# Nanobody designs against an HTH cro/C1-type domain-containing protein

Target, an HTH cro/C1-type domain-containing protein: MRRYDYSKLRGKIKEKLGTEGIFANKIGRTQNFVSKVFNNGTYFGQEDIARSAEILGIPVNEIGIYFFTSEVHKKETLK

Starting nanobody, numbered sequentially along the chain: QVQLVESGGGLVQAGGSLRLSCAASGATSGLVLVTWFRQAPGKEREFVAAVLIGSGTATYLPSVKGRFTISRDNAKNTVYLQMSSLKPEDTAVYYCGGLTAVPGSETRLKPYWGQGTQVTVSS

In silico complex, binder last:
Amino acid sequence: MRRYDYSKLRGKIKEKLGTEGIFANKIGRTQNFVSKVFNNGTYFGQEDIARSAEILGIPVNEIGIYFFTSEVHKKETLK
Amino acid sequence: QVQLVESGGGLVQAGGSLRLSCAASGATSGLVLVTWFRQAPGKEREFVAAVLIGSGTATYLPSVKGRFTISRDNAKNTVYLQMSSLKPEDTAVYYCGGLTAVPGSETRLKPYWGQGTQVTVSS
């Protein structure tokens, strides 16, 4: 099962907004939804990503880094 | 001004397969992400799968992982959703969505939607 590392996104949220609760409100979602995404229980949709990028000031060419980074330890051990 | 057109829907028996297509046209050079969603009657729209256009990285709703595969034909600006081991619970209108970079902005993405294609899985 592919898992994503949201560390960079969560850091950007704390830097720009302070809490993940504020982030959830600004993208039109519940805190429960955002918590599930960060625990790999569900996924962001395209509107979630678009609103997140604008709200957090994420360059569009960097959305892969923030939303689709695989967990590093799993990838590096496949050598 | 990107147009997205879904095709490939239809009626299929449980355990069967279908391949959906999302053909993109217009100003497609800015296309960054293509996503499949679905909506069953009386339910909210649900994420199904997405692919980053640059890297080809794909992600899936857990309940479809292992049964559905999203892929891209680089030459045709078309994204496919290959669906196998279909269940009645997969019955829905399937929508393709796209995010494009807004010219002149480093952070803005504009969403586009297709019209949807019906998938019906009979038991």
């Amino acid at each position: 099962m592919r898992r994503y590392d949201y560390s960079k996104l969560r850091g950007k949220i704390k830097e720009k907004l302070g809490t993940e609760g504020i982030f959830a409100n600004k993208i039109g979602r519940t805190q429960n939804f955002v918590s599930k995404v960060f625990n790999n229980g569900t996924y962001f949709g395209q509107e979630d990503i678009a609103r997140s990028a604008e709200i957090l000031g994420i360059p569009v060419n960097e959305i892969g880094i923030y939303f689709f980074t695989s967990e590093v330890h799993k990838k590096e051990t496949l050598k | 001004q990107v147009q997205l057109v879904e095709s490939g829907g239809g009626l299929v028996q449980a355990g069967g397969s279908l391949r959906l297509s999302c053909a993109a046209s217009g100003a497609t050079s800015g296309l960054v992400l293509v996503t499949w969603f679905r909506q069953a009657p009386g339910k909210e729209r649900e994420f199904v799968a997405a692919v980053l256009i640059g890297s080809g990285t794909a992600t899936y709703l857990p309940s479809v992982k292992g049964r559905f595969t999203i892929s891209r034909d680089n030459a045709k600006n078309t994204v496919y959703l290959q669906m196998s081991s279909l269940k009645p619970e997969d019955t829905a209108v399937y929508y393709c969505g796209g995010l494009t970079a807004v010219p002149g902005s480093e952070t803005r993405l504009k969403p586009y939607w297709g019209q949807g294609t019906q998938v019906t899985v009979s038991s």

Every structure and binding verdict here is predicted rather than measured.

## The base of CDR3 and the CDR2 strand

The first design swaps binder G97→A, with a predicted verdict of equivalent binding. This CDR3 glycine only grazes target Q46, whereas alanine packs against it and forms a backbone hydrogen bond. Neighbouring binder G98 loses its own bond to Q46, so the changes may cancel. The starting nanobody remains the template, the best design so far.

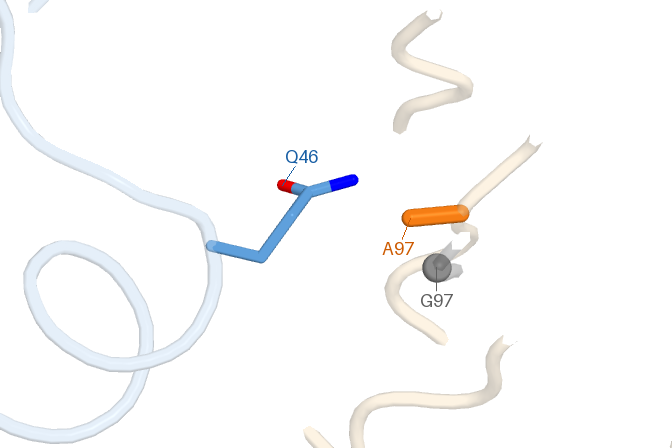
G97→A beside target Q46, with the old side chain gray, the new one orange and the target blue. Throughout, dashed lines are the polar contacts of just the one model drawn; the text counts only contacts that most of the models share.

Checked in silico, T59→R in CDR2 looks like an upgrade and becomes the template. Arginine keeps threonine's packing against target Y4 and F68 but loses the Y4 hydrogen bond and the Y43 contact. Elsewhere, binder P111 gains a contact with target E47, and binder W113 a hydrogen bond to it. The local contacts alone do not explain the gain.

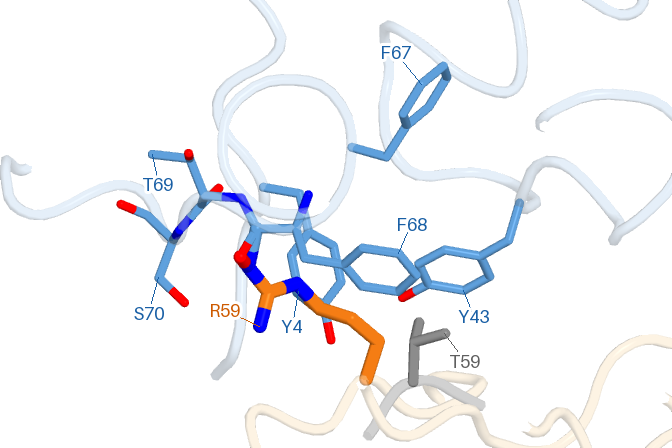
T59→R among target Y4, Y43, F67 and F68.

With G97→E, the modelled interaction loses strength against the template. Glutamate contacts target Q46 as alanine does, but binder W113 loses its hydrogen bond to target E47. A larger, negatively charged side chain may be unwelcome near that acidic residue.

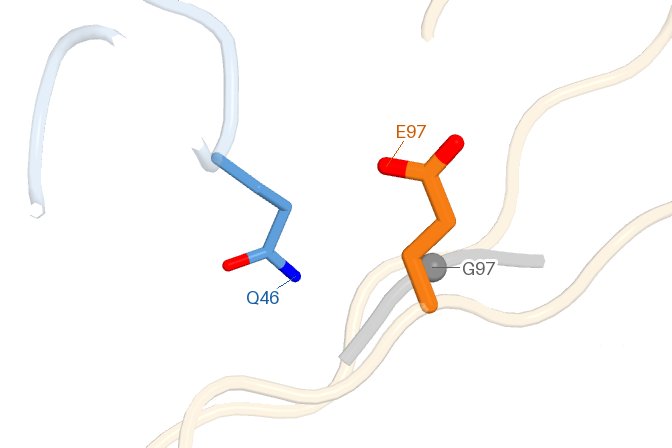
G97→E beside target Q46.

For A58→Y in CDR2, predicted affinity holds steady, and the template stays. Alanine only brushes target Y4, and tyrosine finds no lasting partner, so the ring appears to add nothing to the interface.

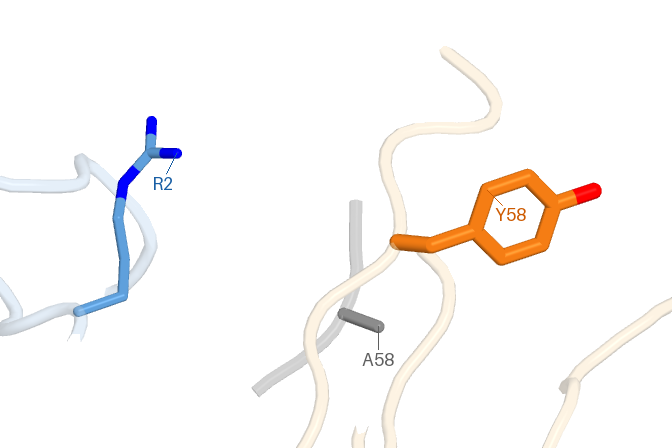
A58→Y with target R2.

The entry for A58→T reads as an improved binder in the prediction, and the swap joins R59 in the template. Threonine trades alanine's marginal touch on target Y4 for no stable target contact, which leaves the gain unexplained.

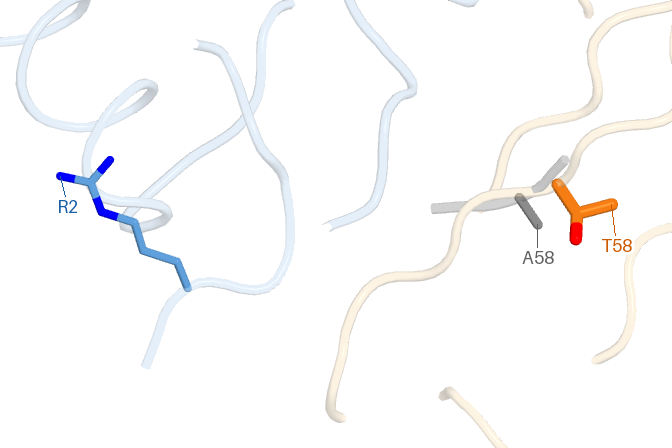
A58→T with target R2.

## CDR3 along the target's helical face

On a computational check, P111→T looks like a downgrade. Both residues lie against target Q46 and E47, while farther away binder L52 loses contact with target I63. Branched threonine may fit this spot less well than the compact proline ring.

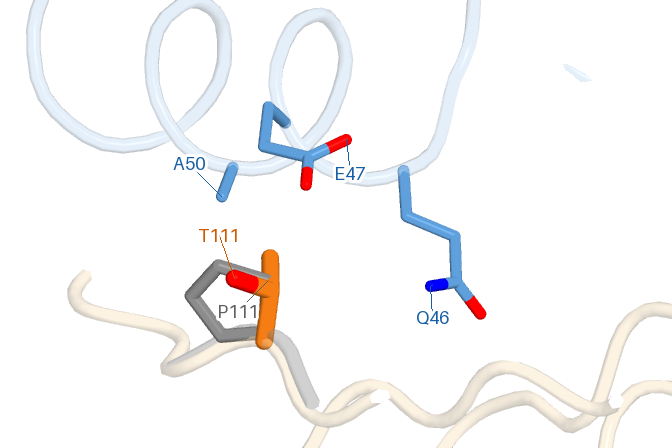
P111→T beside target Q46, E47 and A50.

The interaction predicted for L99→V is far weaker than the template's. Leucine reaches both target Q46 and I49, but the shorter valine reaches only Q46. Binder T35 gains a hydrogen bond to Q46 as binder G98 loses one. The missing hydrophobic contact with I49 is probably part of the cost.

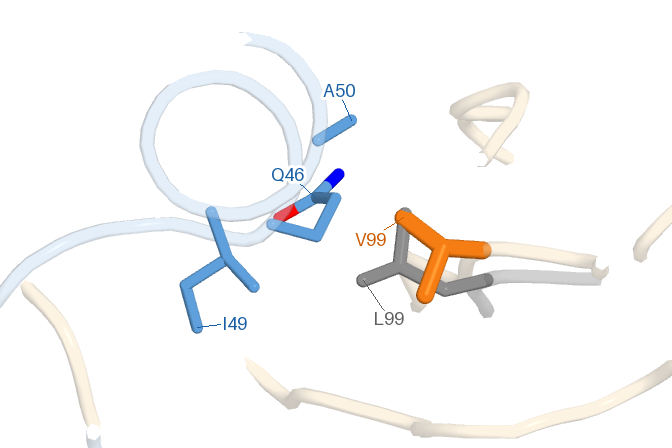
L99→V facing target Q46, I49 and A50.

For R108→I, computed affinity declines. Either side chain rests against target E54. No salt bridge is seen, but arginine's positive charge plausibly suits this acidic neighbour better than a purely hydrocarbon side chain does.

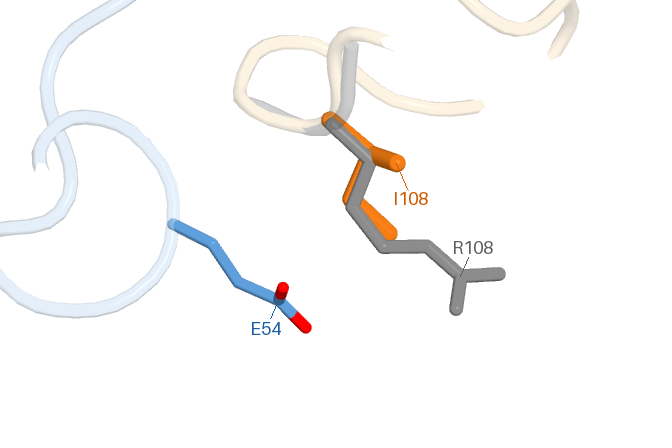
R108→I beside target E54.

The predicted verdict on L99→I is a greatly impaired binder. Isoleucine keeps leucine's contacts with target Q46 and I49, so reaching I49 is not enough. Elsewhere, binder L52 leaves target I63, and binder K65 comes near the like-charged target R2. Branching next to the backbone, which valine shares, may disturb how the nanobody sits.

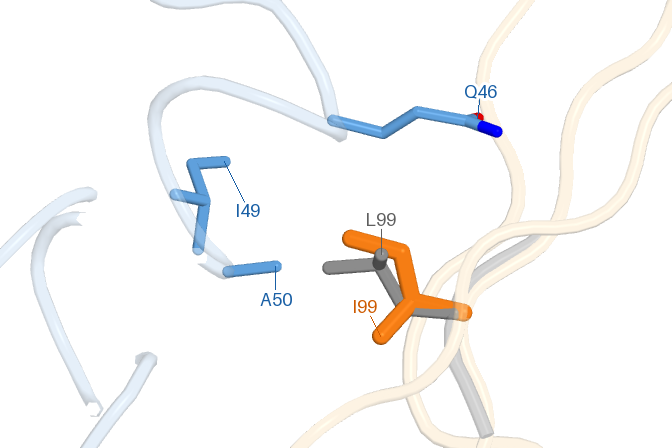
L99→I facing target Q46, I49 and A50.

## CDR2 at the aromatic patch

Tested in silico, R59→I looks like a step down. In the current template's model, arginine lies against target Y4, Y43 and F68 and hydrogen-bonds to target Y6 and the F67 backbone. Isoleucine retains only the Y4 and F68 contacts, and binder K65 again nears target R2. The patch seems to prefer a long side chain with a polar tip, which would also fit arginine's advantage over threonine.

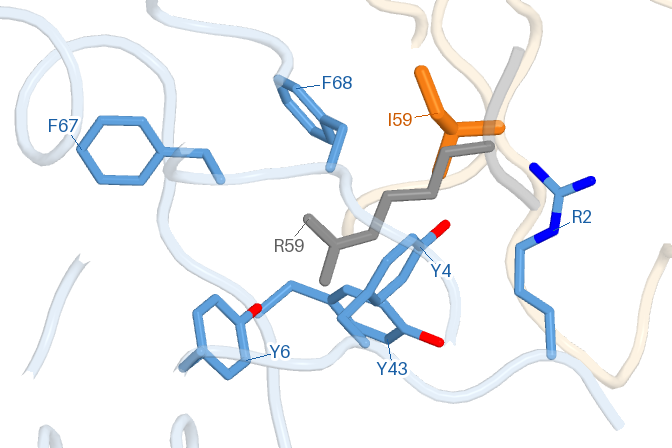
R59→I among target Y4, Y6, Y43, F67 and F68.

## CDR3 between target V60 and Q46

With L109→A, the modelled interaction keeps its strength, and the template is unchanged. Leucine touches target A50, V60 and I63, and alanine only V60. Binder L99 picks up target A50, which may compensate. Leucine's bulk appears dispensable at position 109.

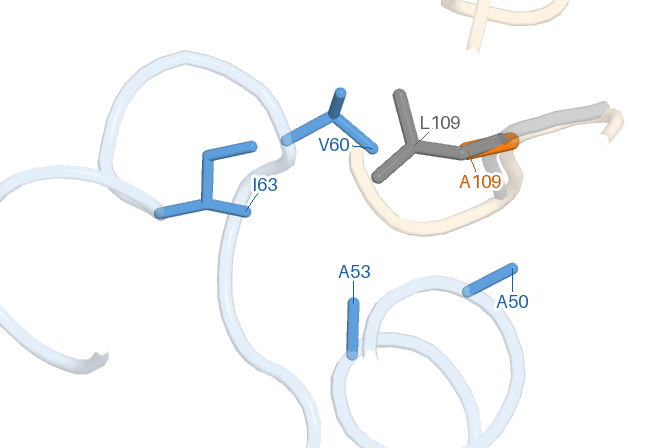
L109→A among target A50, A53, V60 and I63.

For P111→Y, expected affinity drops. Tyrosine meets the same target residues as proline, Q46 and E47, so the contacts offer no clear cause. Its large ring may be hard to accommodate against the helix.

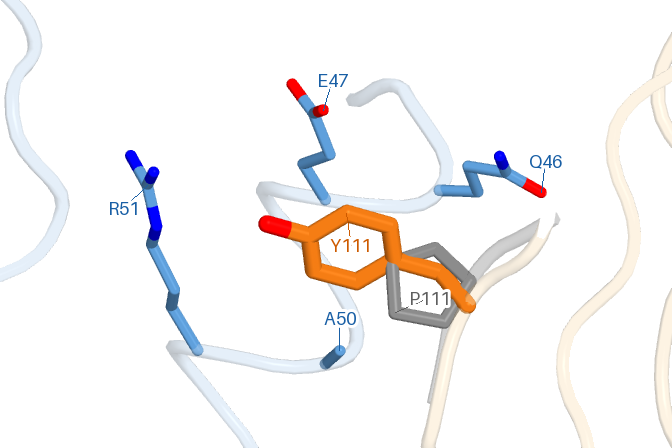
P111→Y beside target Q46, E47, A50 and R51.

The G98→Y design is entered as an impaired binder by prediction. Both residues hydrogen-bond to target Q46 through the backbone, and the ring adds no contact. Glycine's small size or conformational freedom may matter at the base of the loop.

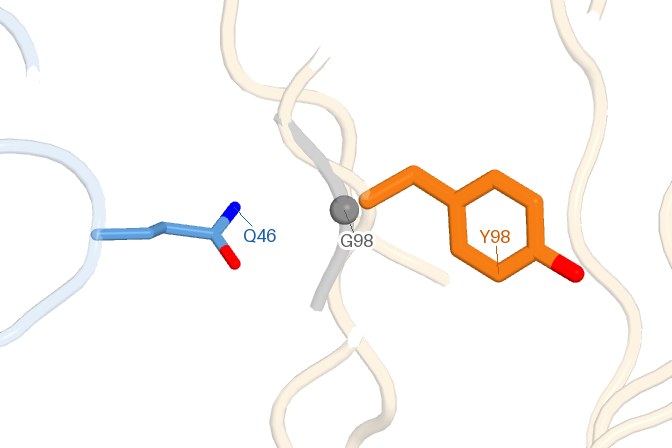
G98→Y beside target Q46.

Checked by computation, L99→T looks like a large downgrade. A hydrogen bond to target Q46 replaces leucine's packing against Q46 and I49, and binder Y112 loses its backbone bond to Q46. Threonine, valine and isoleucine all branch at the first side-chain carbon, suggesting that the site needs leucine's shape, with its hydrophobic fork farther out.

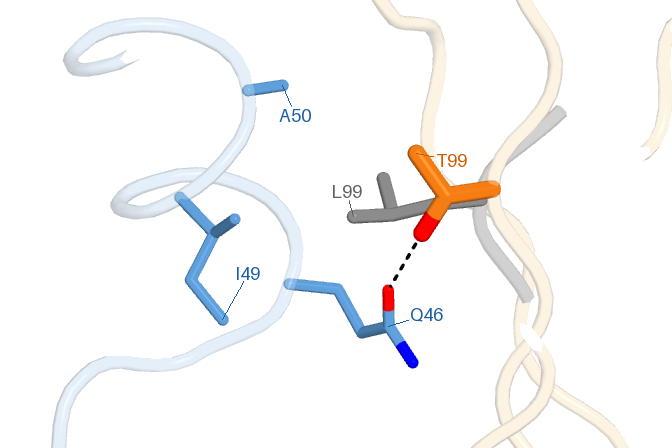
L99→T facing target Q46, I49 and A50.

The interaction computed for P111→S matches that of the template, which keeps proline. Serine gives up packing against target Q46, stays against E47 and hydrogen-bonds to both. Smaller than threonine or tyrosine, it may fit well enough for those bonds to offset the loss of the ring.

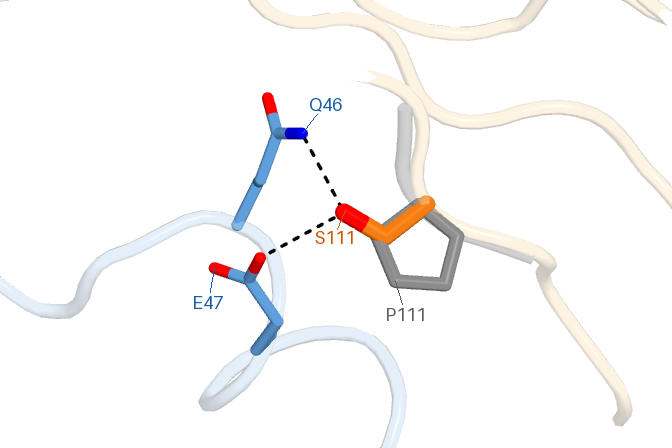
P111→S beside target Q46 and E47.

## The hydrophobic surface around target I63

For L52→Y in CDR2, predicted affinity falls sharply. Tyrosine keeps leucine's contacts with target I63, G64 and F68 and even adds a hydrogen bond to the G64 backbone. The contacts do not account for the loss, though crowding by the larger, more polar ring is a possibility.

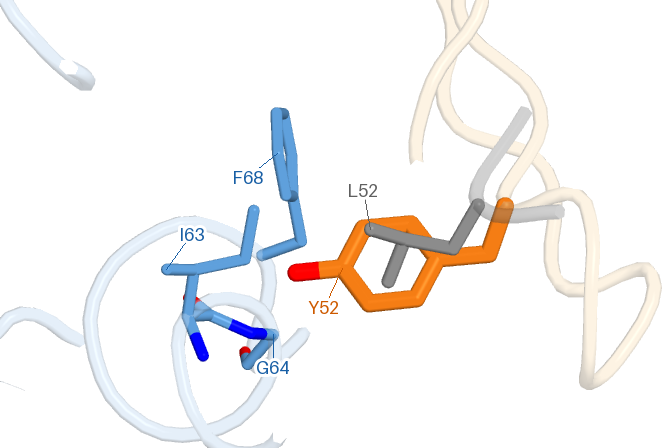
L52→Y against target I63, G64 and F68.

The predicted verdict on L109→P in CDR3 is an improved binder, and this design becomes the template. Proline keeps target A50 and V60 and exchanges I63 for A53. Binder L33 and T35 gain contacts with target Q46 as G98 loses its bond there, and binder T57 meets target F68. Since shrinking to alanine is neutral, the gain may come from the ring's fit or its stiffening of the loop.

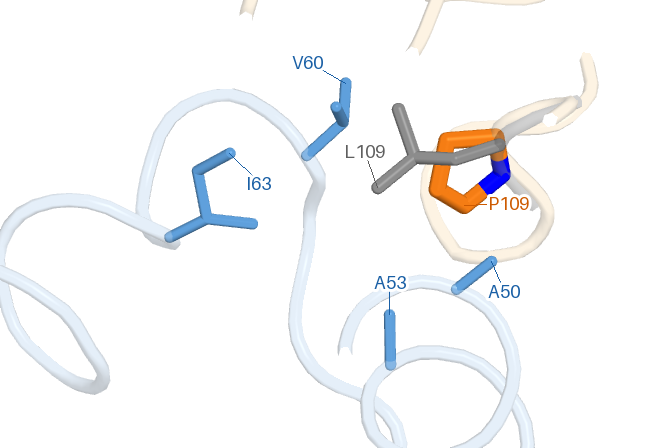
L109→P among target A50, A53, V60 and I63.

In silico, A101→M in CDR3 looks like a severe downgrade. Alanine only skims target V60, while methionine presses against V60 and I63. However, binder E106 loses its backbone-to-backbone hydrogen bond with V60, binder L52 loses I63, and binder L99 loses target Q46. The longer side chain seems to make its contacts by displacing existing ones.

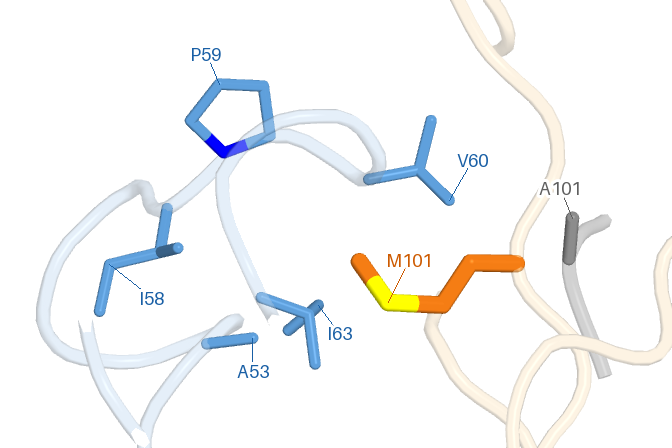
A101→M near target A53, I58, P59, V60 and I63.

## The whole interface

The best design carries A58→T, T59→R and L109→P. It is predicted to bind far better than the starting nanobody, with moderate confidence in the modelled interface.

Final sequence: QVQLVESGGGLVQAGGSLRLSCAASGATSGLVLVTWFRQAPGKEREFVAAVLIGSGTTRYLPSVKGRFTISRDNAKNTVYLQMSSLKPEDTAVYYCGGLTAVPGSETRPKPYWGQGTQVTVSS

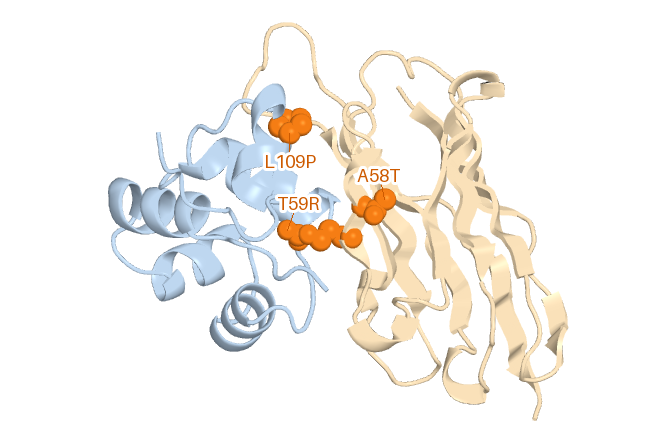
The final complex, with the target pale blue, the binder pale orange and binder T58, R59 and P109 as orange spheres.

The predictions favor a binder that surrounds target Q46 and follows the adjoining helical face. Binder L33, L99, P111 and W113 pack around Q46, while T35 and the Y112 backbone hydrogen-bond to it. Binder position 99 calls for leucine, 109 does best with proline, 111 accepts proline or serine, and 108 prefers arginine to isoleucine beside target E54. Binder E106 and T107 hold the loop through backbone bonds to target V60 and E54.

In CDR2, the models favor leucine at 52 against target I63 and F68, and arginine at 59 across target Y4, Y43 and F68. Threonine at 58 helps for reasons the contacts do not show.

The swaps to avoid in the binder are glutamate at 97, side chains branched near the backbone at 99 or 111, and added bulk at 52, 98, 101 or 111. In these predictions, a new contact or hydrogen bond is no guarantee of a gain, and preserving the fit of neighbouring residues appears to matter more.